Mutations in an antibody Fv designed against a Curtobacterium ArsR/SmtB protein

The starting design is an antibody Fv that sits across helices, strands and loops of its target, an ArsR/SmtB family transcription factor from an unclassified Curtobacterium. None of these binders has been made or assayed; structures and binding effects alike are predictions.

Target: MSESSSEPAVLDIISGLGNVTRALIIRSLSGMATPRSADEIAETLNVSRDNAQEHIAVLAKLGVLTLTPAAGPTARPRYLVDTETLSRRLEQTRTYLLNQ

Starting design: VH: EVQLQESGPGLAKPSQTLSLTCSVTGSIRKYEVWNWIRKFPGNKLEYMGYISYDGDTYYNPSLKSQISITRDTSKNHYYLQLNSVTTEDTATYYCARLRNIPHPMDVWGTGTTVTVSS VL: DIVLTQSPASLPVSLGQRATISCRASKSYSEDGLIFLHWYQQKPGQPPKPLIYLVDALASGVPARFSGSGSGTDFTLNIHPVEEEDAATYYCQHFGGDGQTFGGGTKLEIK

In silico complex, binder last:
């Protein structure tokens, strides 16, 4: 059973992307030219800041979101999609589901 | 694949300026942050500072009067300058990439050791 | 800046046992619900490599016998079962707008 080493990572990505708000965050950010703050993401999706932050944290832990450096103590993080990581993890998921 | 290699003088004398180079091979991505870290004898690590894609810098407050981090984007080189060194600056110096801030520094150079002695 | 205090400084452990390493921060810090507390492993003759990020997430390629936990100011790295290749120095690190610092390190030794 050669697929056992990739299964936890695949199940994590399925769980992480299996949420409408998180999918909309990814889609919204992918259509934008510049990184967005949690507040800007919340405004774009018409959700509360706390709700957006919860979903952003899940995506950030998965490596799906890249965060730009914040300069100084009052700067807020800004997010964009790590398309290379997302594409790689989706390909791993495709391979796993097709039992390959 | 990104690879980093530090280079420096190996030996320095007290009061001199220490100059180190981090040479990067492979793809450089927008929003990456390039860090300098040193390891002292006794295995303590000290974060020294970074330079961002936009050229913004951060310096450890304990080093702020001595340190300068610069870059040459045409060569993919990152530079560390540390003024007025003492024997306390004897360390192995590393450069490291931070590709994604929520995540740790993922690619490190092999390090260059600098000994500061008379 | 946040000061990170690791304990113990040296940790001898037998193969197959549990190793527990503590990192205590001088104050709590979070941004957007994320705690930027990471763990690195440095084996002799190698540069540090990422082990755990954001308190409890495993870095790529890290086996499940490593785990992280904590909240507020108290954070823990666990290794169970300890294997021979785990002989290394472990560092916690804070990276955020309030500063970037490393803990003092914990040297894990196999008895």
């Amino acid at each position: 059973m050669s697929e056992s080493s990739s299964e936890p990572a695949v199940l994590d990505i399925i769980s992480g992307l299996g949420n409408v708000t998180r999918a909309l965050i990814i889609r919204s950010l992918s259509g934008m030219a510049t990184p967005r703050s949690a507040d800007e993401i919340a405004e774009t999706l018409n959700v509360s800041r706390d709700n957006a932050q919860e979903h952003i944290a899940v995506l950030a832990k998965l490596g799906v979101l890249t965060l730009t450096p914040a300069a100084g103590p009052t700067a807020r993080p800004r997010y964009l999609v790590d398309t290379e990581t997302l594409s790689r993890r989706l390909e791993q998921t495709r391979t796993y589901l097709l039992n390959q | 694949e990104v690879q980093l290699q530090e280079s420096g003088p190996g030996l320095a004398k007290p009061s001199q300026t220490l100059s180190l180079t981090c040479s990067v091979t492979g793809s450089i991505r927008k929003y990456e942050v390039w860090n300098w870290i040193r390891k002292f004898p006794g295995n303590k690590l000290e974060y020294m500072g970074y330079i961002s894609y936009d050229g913004d810098t951060y310096y450890n407050p304990s080093l702020k009067s001595q340190i300068s981090i610069t870059r040459d984007t045409s060569k993919n080189h990152y530079y560390l300058q540390l003024n007025s060194v003492t024997t306390e600056d004897t360390a192995t110096y590393y450069c490291a990439r931070l590709r994604n801030i929520p995540h740790p520094m993922d690619v490190w150079g092999t390090g260059t050791t600098v000994t500061v002695s008379s | 800046d946040i000061v990170l205090t690791q304990s113990p400084a040296s940790l001898p452990v037998s193969l197959g046992q549990r190793a527990t390493i503590s990192c205590r921060a001088s104050k709590s810090y979070s941004e957007d619900g994320l705690i930027f507390l990471h763990w690195y492993q440095q084996k002799p003759g190698q540069p540090p490599k990422p082990l755990i990020y954001l308190v409890d997430a495993l870095a790529s390629g890290v086996p499940a016998r490593f785990s992280g936990s904590g909240s507020g100011t108290d954070f823990t790295l666990n290794i169970h079962p300890v294997e021979e290749e785990d002989a290394a120095t472990y560092y916690c690190q804070h990276f955020g707008g309030d500063g970037q610092t490393f803990g003092g390190g914990t040297k894990l030794e196999i008895k």

Binder residues carry H: for the heavy chain or L: for the light chain, and target residues have no prefix. Numbering is sequential along each chain and follows no antibody scheme.

CDR-H3 lies along the target's Leu65–Leu67 strand, with H:Arg99 forming salt bridges to Asp82 and Glu84, while CDR-H1 covers Thr68, Pro69 and Leu80. CDR-L1 reaches Gln53, Arg76 and Tyr79, and CDR-L2 joins the framework residue L:Tyr53 around the helical Lys61.

Trial 1 combines H:P102S and L:D32Y. H:Pro102 rests against Ala60 and Leu67, while L:Asp32 hydrogen-bonds to Gln53 and Tyr79 and pairs with Arg76. The variant scores far below the starting design. No reliable complex is modelled, so new contacts are unknown. Serine may be too polar for this patch, or tyrosine a poor substitute for the small, charged aspartate.

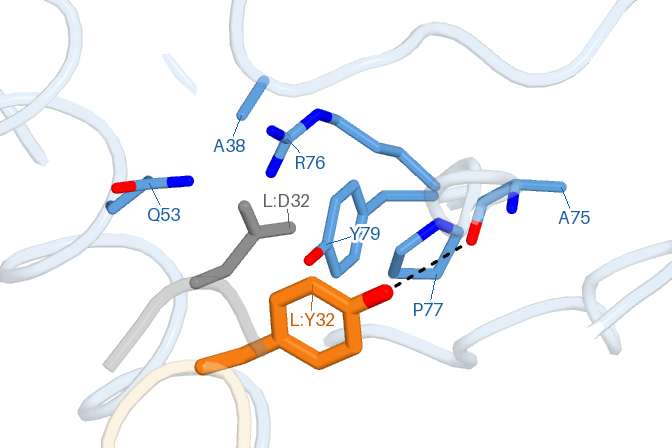
L:D32Y near Gln53, Arg76 and Tyr79, with the old side chain gray, the new one orange and target residues blue. Throughout, dashed lines are the polar contacts of just the one model drawn; some don't hold up in repeat predictions, and the text doesn't count them.

Trial 2 introduces H:H103R and L:Y29V. H:His103 hydrogen-bonds to the Ala60 backbone, and L:Tyr29 has no consistent target contact. The predicted effect is strongly negative, and the binder's placement becomes uncertain. The tyrosine might support the shape of CDR-L1, but this pairing cannot show which mutation is responsible.

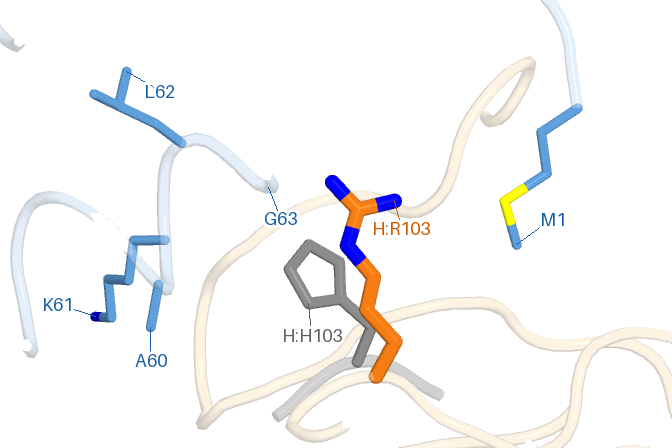
H:H103R beside Ala60, Lys61 and Gly63.

Trial 3 makes H:I101M alone, replacing a CDR-H3 isoleucine that touches Leu67, Thr68 and Pro69. Predicted affinity is essentially unchanged, and the starting design stays. Methionine keeps Leu67 and Pro69 but not Thr68, and H:Asn100 loses its hydrogen bond to the Leu65 backbone. The position appears to tolerate another hydrophobic shape.

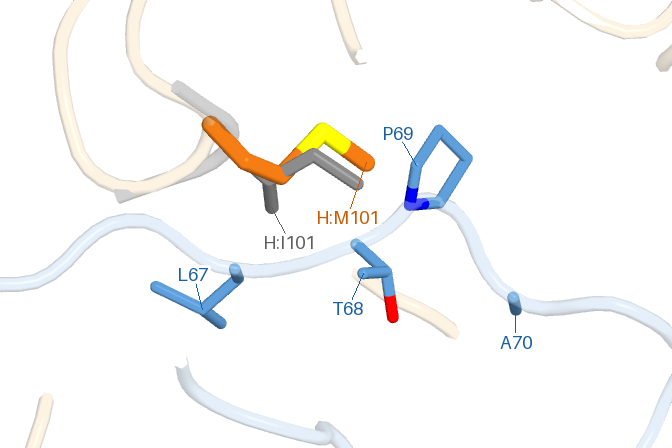
H:I101M with Leu67, Thr68 and Pro69.

Trial 4 pairs H:P102L with L:E31F. The proline contacts Ala60 and Leu67; L:Glu31 forms a salt bridge with Arg76 and lies against Pro77. The pair is predicted to improve binding and gives the best design so far. H:Leu102 keeps the proline's partners and adds Leu65 and Thr66, while L:Phe31 gives up the salt bridge and covers Leu67 and Pro77. Elsewhere, L:Leu54 gains contact with Ala60, and H:Asn100 and H:His103 lose their hydrogen bonds to the target backbone. Fuller nonpolar burial around Leu67 probably outweighs the polar losses, although neither mutation is isolated.

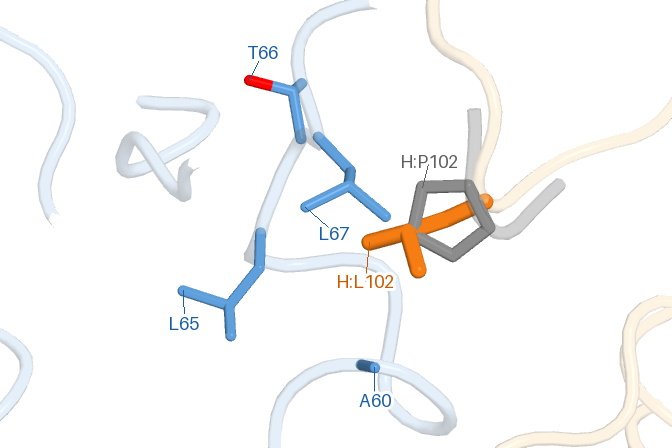
H:P102L with Ala60, Leu65, Thr66 and Leu67.

Trial 5 applies H:Y50I and L:L54D to this new design. H:Tyr50, in CDR-H2, only grazes Ala70, whereas L:Leu54, in CDR-L2, leans on Ala60 and Lys61. Predicted affinity decreases sharply, and no dependable binding mode emerges. Aspartate might seem a natural partner for Lys61, but this spot may need nonpolar packing instead. Loss of the tyrosine could also contribute.

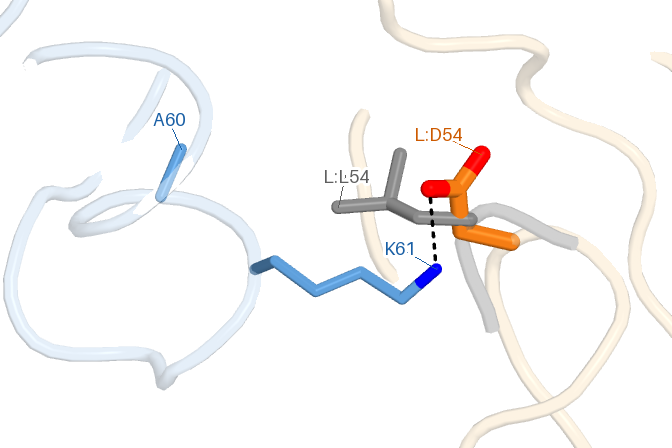
L:L54D next to Ala60 and Lys61.

Trial 6 tests H:Y31T with H:N100F. H:Tyr31 spans Thr68, Pro69 and Leu80, and H:Asn100 touches Thr66. The variant underperforms the best design so far in silico. Threonine merely brushes Pro69, phenylalanine meets Thr66 and Asp82, and H:Leu102 loses Ala60 and Leu65. Likely costs are the reduced CDR-H1 packing and a nonpolar ring beside an acidic side chain.

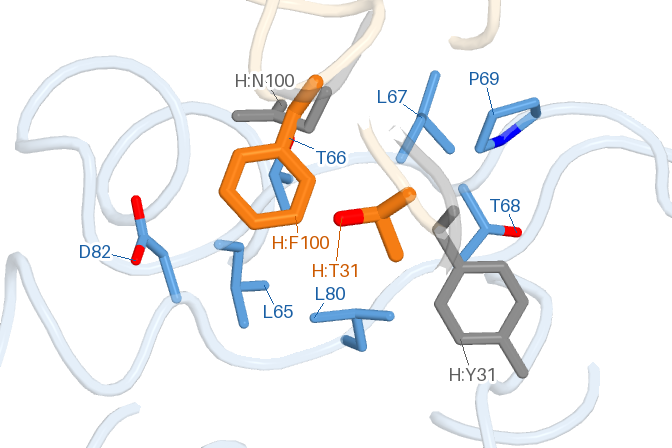
H:N100F and H:Y31T among Thr66, Pro69, Leu80 and Asp82.

Trial 7 brings together H:I101V, H:L102I and L:F36T. All the replaced residues touch Leu67. H:Ile101 also shares a main-chain hydrogen bond with it and reaches Pro69 and Pro77, while H:Leu102 extends to Ala60, Leu65 and Thr66. These mutations are predicted to impair binding severely. The complex is too uncertain to inspect, but shrinking or reshaping these side chains plausibly loosens the cluster around Leu67.

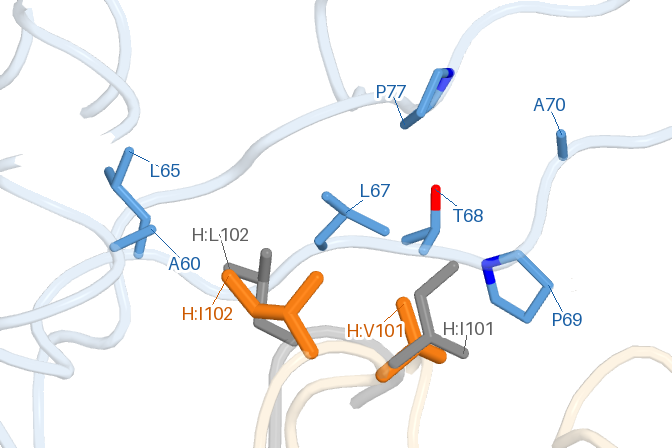
H:I101V and H:L102I near Ala60, Leu65, Leu67 and Pro69.

Trial 8 is the single mutation L:L54P, at the leucine against Ala60 and Lys61. It scores far below the best design so far and yields no trustworthy pose. Proline may distort CDR-L2 and, like aspartate in trial 5, it removes a side chain that seems well fitted to this helix.

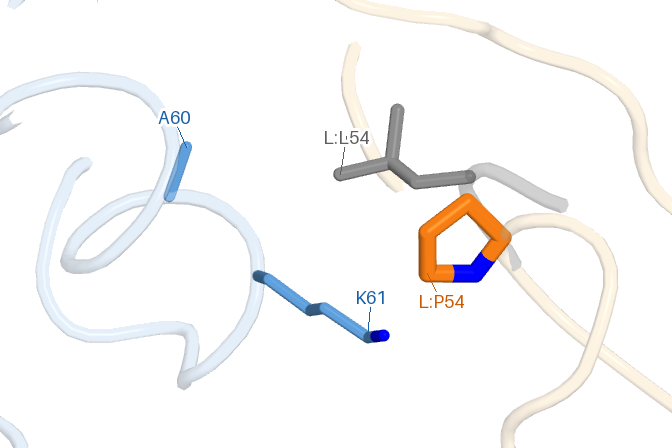
L:L54P with Ala60 and Lys61.

Trial 9 comprises H:Y31L, H:L102I and L:F31M. H:Tyr31 covers Thr68, Pro69 and Leu80; H:Leu102 contacts Ala60 and the Leu65–Leu67 strand; and L:Phe31 touches Leu67 and Pro77. The predicted effect is large and negative. H:Leu31 loses Thr68, H:Ile102 trades Leu65 and Thr66 for Tyr79, and L:Met31 retains only Pro77. H:His103 regains its hydrogen bond to Ala60, apparently too little to offset the thinner packing along the strand.

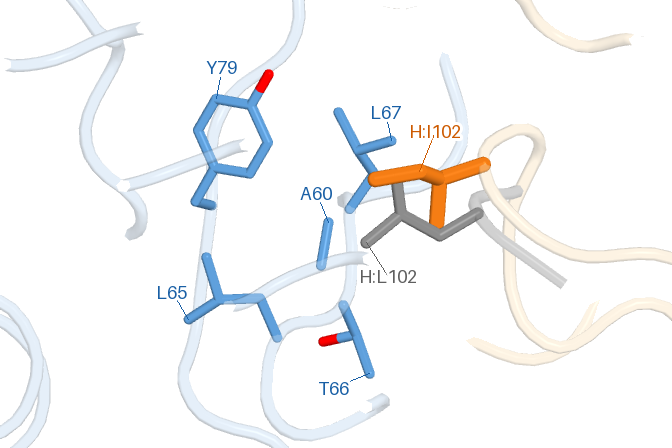
H:L102I among Ala60, Leu65, Thr66, Leu67 and Tyr79.

Trial 10 changes only that CDR-H3 leucine, between Ala60 and the strand, through H:L102V. Predicted affinity decreases, so the trial 4 design remains in place. Valine holds Ala60, Thr66 and Leu67 but misses Leu65. Proline and isoleucine also miss Leu65, which suggests that leucine's reach and branching suit this site.

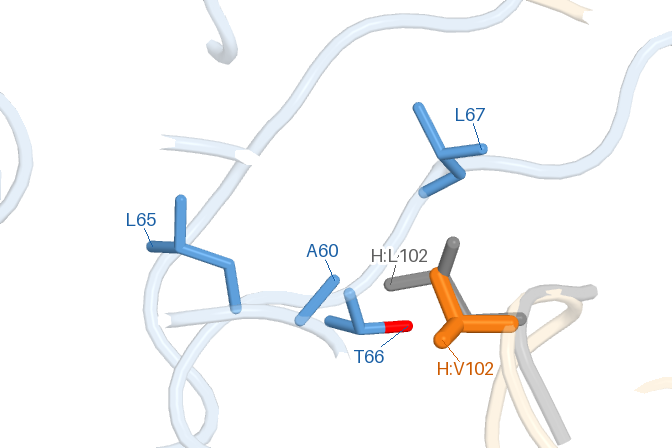
H:L102V beside Ala60 and the Leu65–Leu67 strand.

Trial 11 makes H:H103R by itself, where the histidine now rests on Gly63. The variant outperforms the best design so far in silico and replaces it. Arginine keeps the Gly63 contact, though it lies near the similarly charged Arg88. Meanwhile, H:Arg99 gains a hydrogen bond to Thr85, and H:Asn100 bonds to Thr66 and the Leu65 backbone, so the benefit may come through neighbouring residues. The different result in trial 2 could reflect L:Y29V or the absence of the trial 4 mutations.

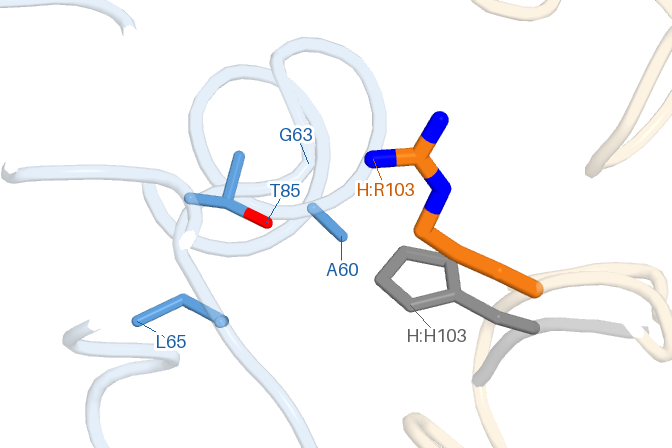
H:H103R with Gly63, Leu65 and Thr85.

Trial 12 adds H:D56G and H:I101L. H:Asp56, in CDR-H2, has only marginal contact with Ala71. H:Ile101 touches Leu67 and Pro69, and its backbone hydrogen-bonds to Thr66. The variant scores about level with the best design so far and is not carried forward. Glycine makes no stable contact, while leucine bonds to Leu67 through the main chain and adds Thr68 and Pro77. H:Asn100 exchanges its Thr66 hydrogen bond for one to the Leu67 backbone, and L:Asp32 pairs with Arg76, but H:Arg99 loses its links to Asp82 and Thr85. Gains and losses appear to cancel.

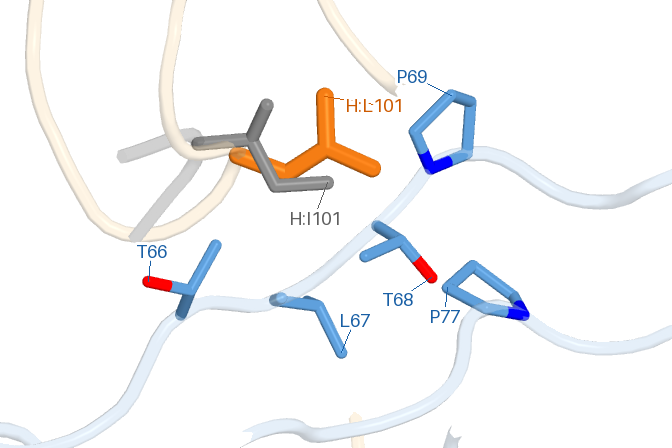
H:I101L among Thr66, Leu67, Thr68, Pro69 and Pro77.

Trial 13 combines L:Y53K and L:A57N. Both original residues lie against Lys61, and the tyrosine also hydrogen-bonds to its backbone. Predicted affinity falls steeply, leaving no credible bound structure. Placing a lysine beside Lys61 may cause repulsion as well as removing the aromatic packing, and asparagine may crowd the alanine's space.

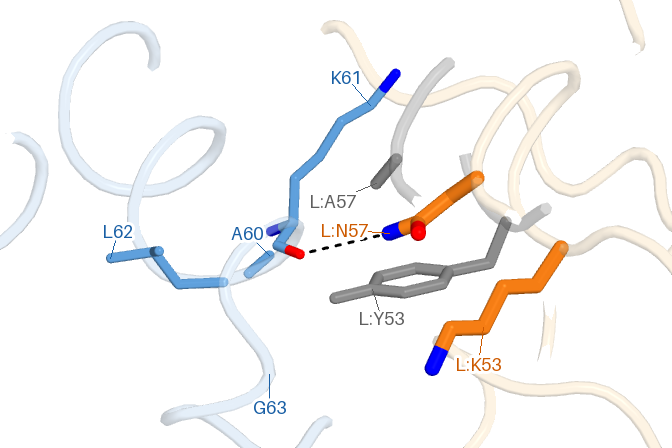
L:Y53K and L:A57N near Ala60, Lys61 and Gly63.

Trial 14 introduces L:D32Q, L:Y53P and L:A57V. L:Asp32 now forms a salt bridge with Arg49 and hydrogen bonds with Gln53 and Tyr79, while L:Tyr53 and L:Ala57 adjoin Lys61. The variant underperforms in silico by a wide margin. Its contacts cannot be assigned with confidence, but the lost negative charge and disrupted packing around Lys61 are both plausible causes.

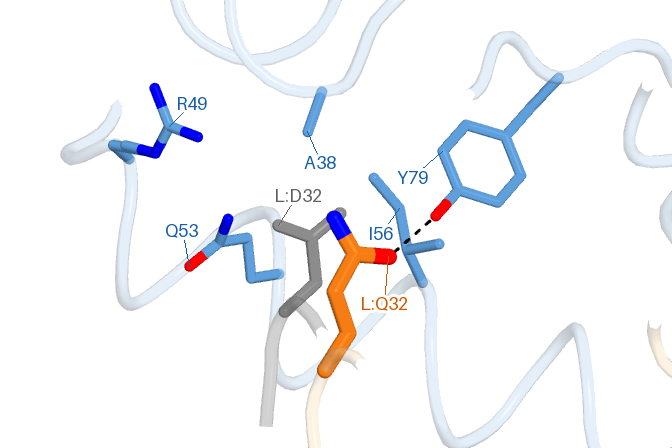
L:D32Q with Arg49, Gln53 and Tyr79.

Trial 15 makes H:D56Y, H:I101M and L:D56E. H:Asp56 skims Ala71, H:Ile101 engages Thr66, Leu67 and Pro69, and L:Asp56 forms a salt bridge with Lys61. The predicted effect is positive, and all three mutations are kept. H:Tyr56 spreads over Ala70, Ala71 and Gly72, and L:Glu56 preserves the salt bridge while adding packing against Lys61. H:Met101 reproduces the isoleucine's contacts, and H:Arg99 loses its Thr85 hydrogen bond. Since H:I101M is neutral in trial 3, albeit in another background, the new tyrosine and glutamate contacts are the likelier explanation, but their shares are unresolved.

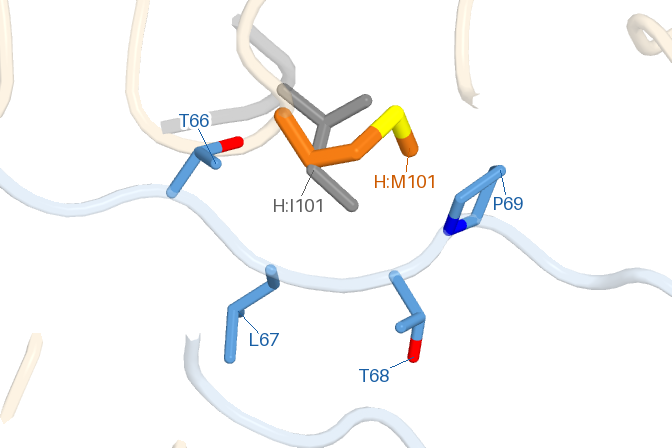
H:I101M alongside Thr66, Leu67 and Pro69.

The trial 15 design is the best overall, carrying H:D56Y, H:I101M, H:P102L, H:H103R, L:E31F and L:D56E. It scores far above the starting design, and its interface is modelled with confidence.

Final design: VH: EVQLQESGPGLAKPSQTLSLTCSVTGSIRKYEVWNWIRKFPGNKLEYMGYISYDGYTYYNPSLKSQISITRDTSKNHYYLQLNSVTTEDTATYYCARLRNMLRPMDVWGTGTTVTVSS VL: DIVLTQSPASLPVSLGQRATISCRASKSYSFDGLIFLHWYQQKPGQPPKPLIYLVEALASGVPARFSGSGSGTDFTLNIHPVEEEDAATYYCQHFGGDGQTFGGGTKLEIK

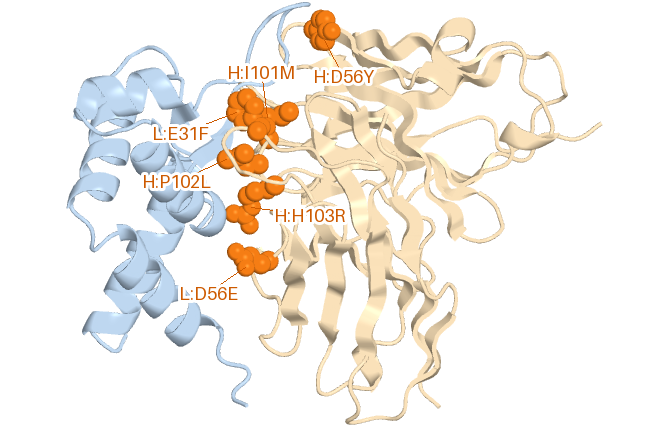
The whole final complex, with the target pale blue, the binder pale orange and side chains that differ from the start as orange spheres.

Against this target, the predictions favor a hydrophobic cluster around Leu67: H:Leu102 reaching Leu65, the rings of L:Phe31 and L:Phe36, and isoleucine, leucine or methionine at H:101. They favor aromatic cover for the Thr68–Gly72 loop from H:Tyr31 and H:Tyr56, and enclosure of Lys61 by L:Tyr53, L:Leu54, the small L:Ala57 and an acid at L:56. The preferred polar contacts come from H:Arg99 facing Asp82 and Glu84, H:Asn100 bonding along the strand, perhaps helped by H:Arg103, and L:Asp32 facing Arg49, Gln53 and Tyr79. Single mutations argue against valine at H:102 and proline at L:54. Combined mutations suggest, less directly, avoiding smaller side chains at H:31 or around Leu67, loss of the acid at L:32, and charged residues or proline in place of L:Tyr53 and L:Leu54.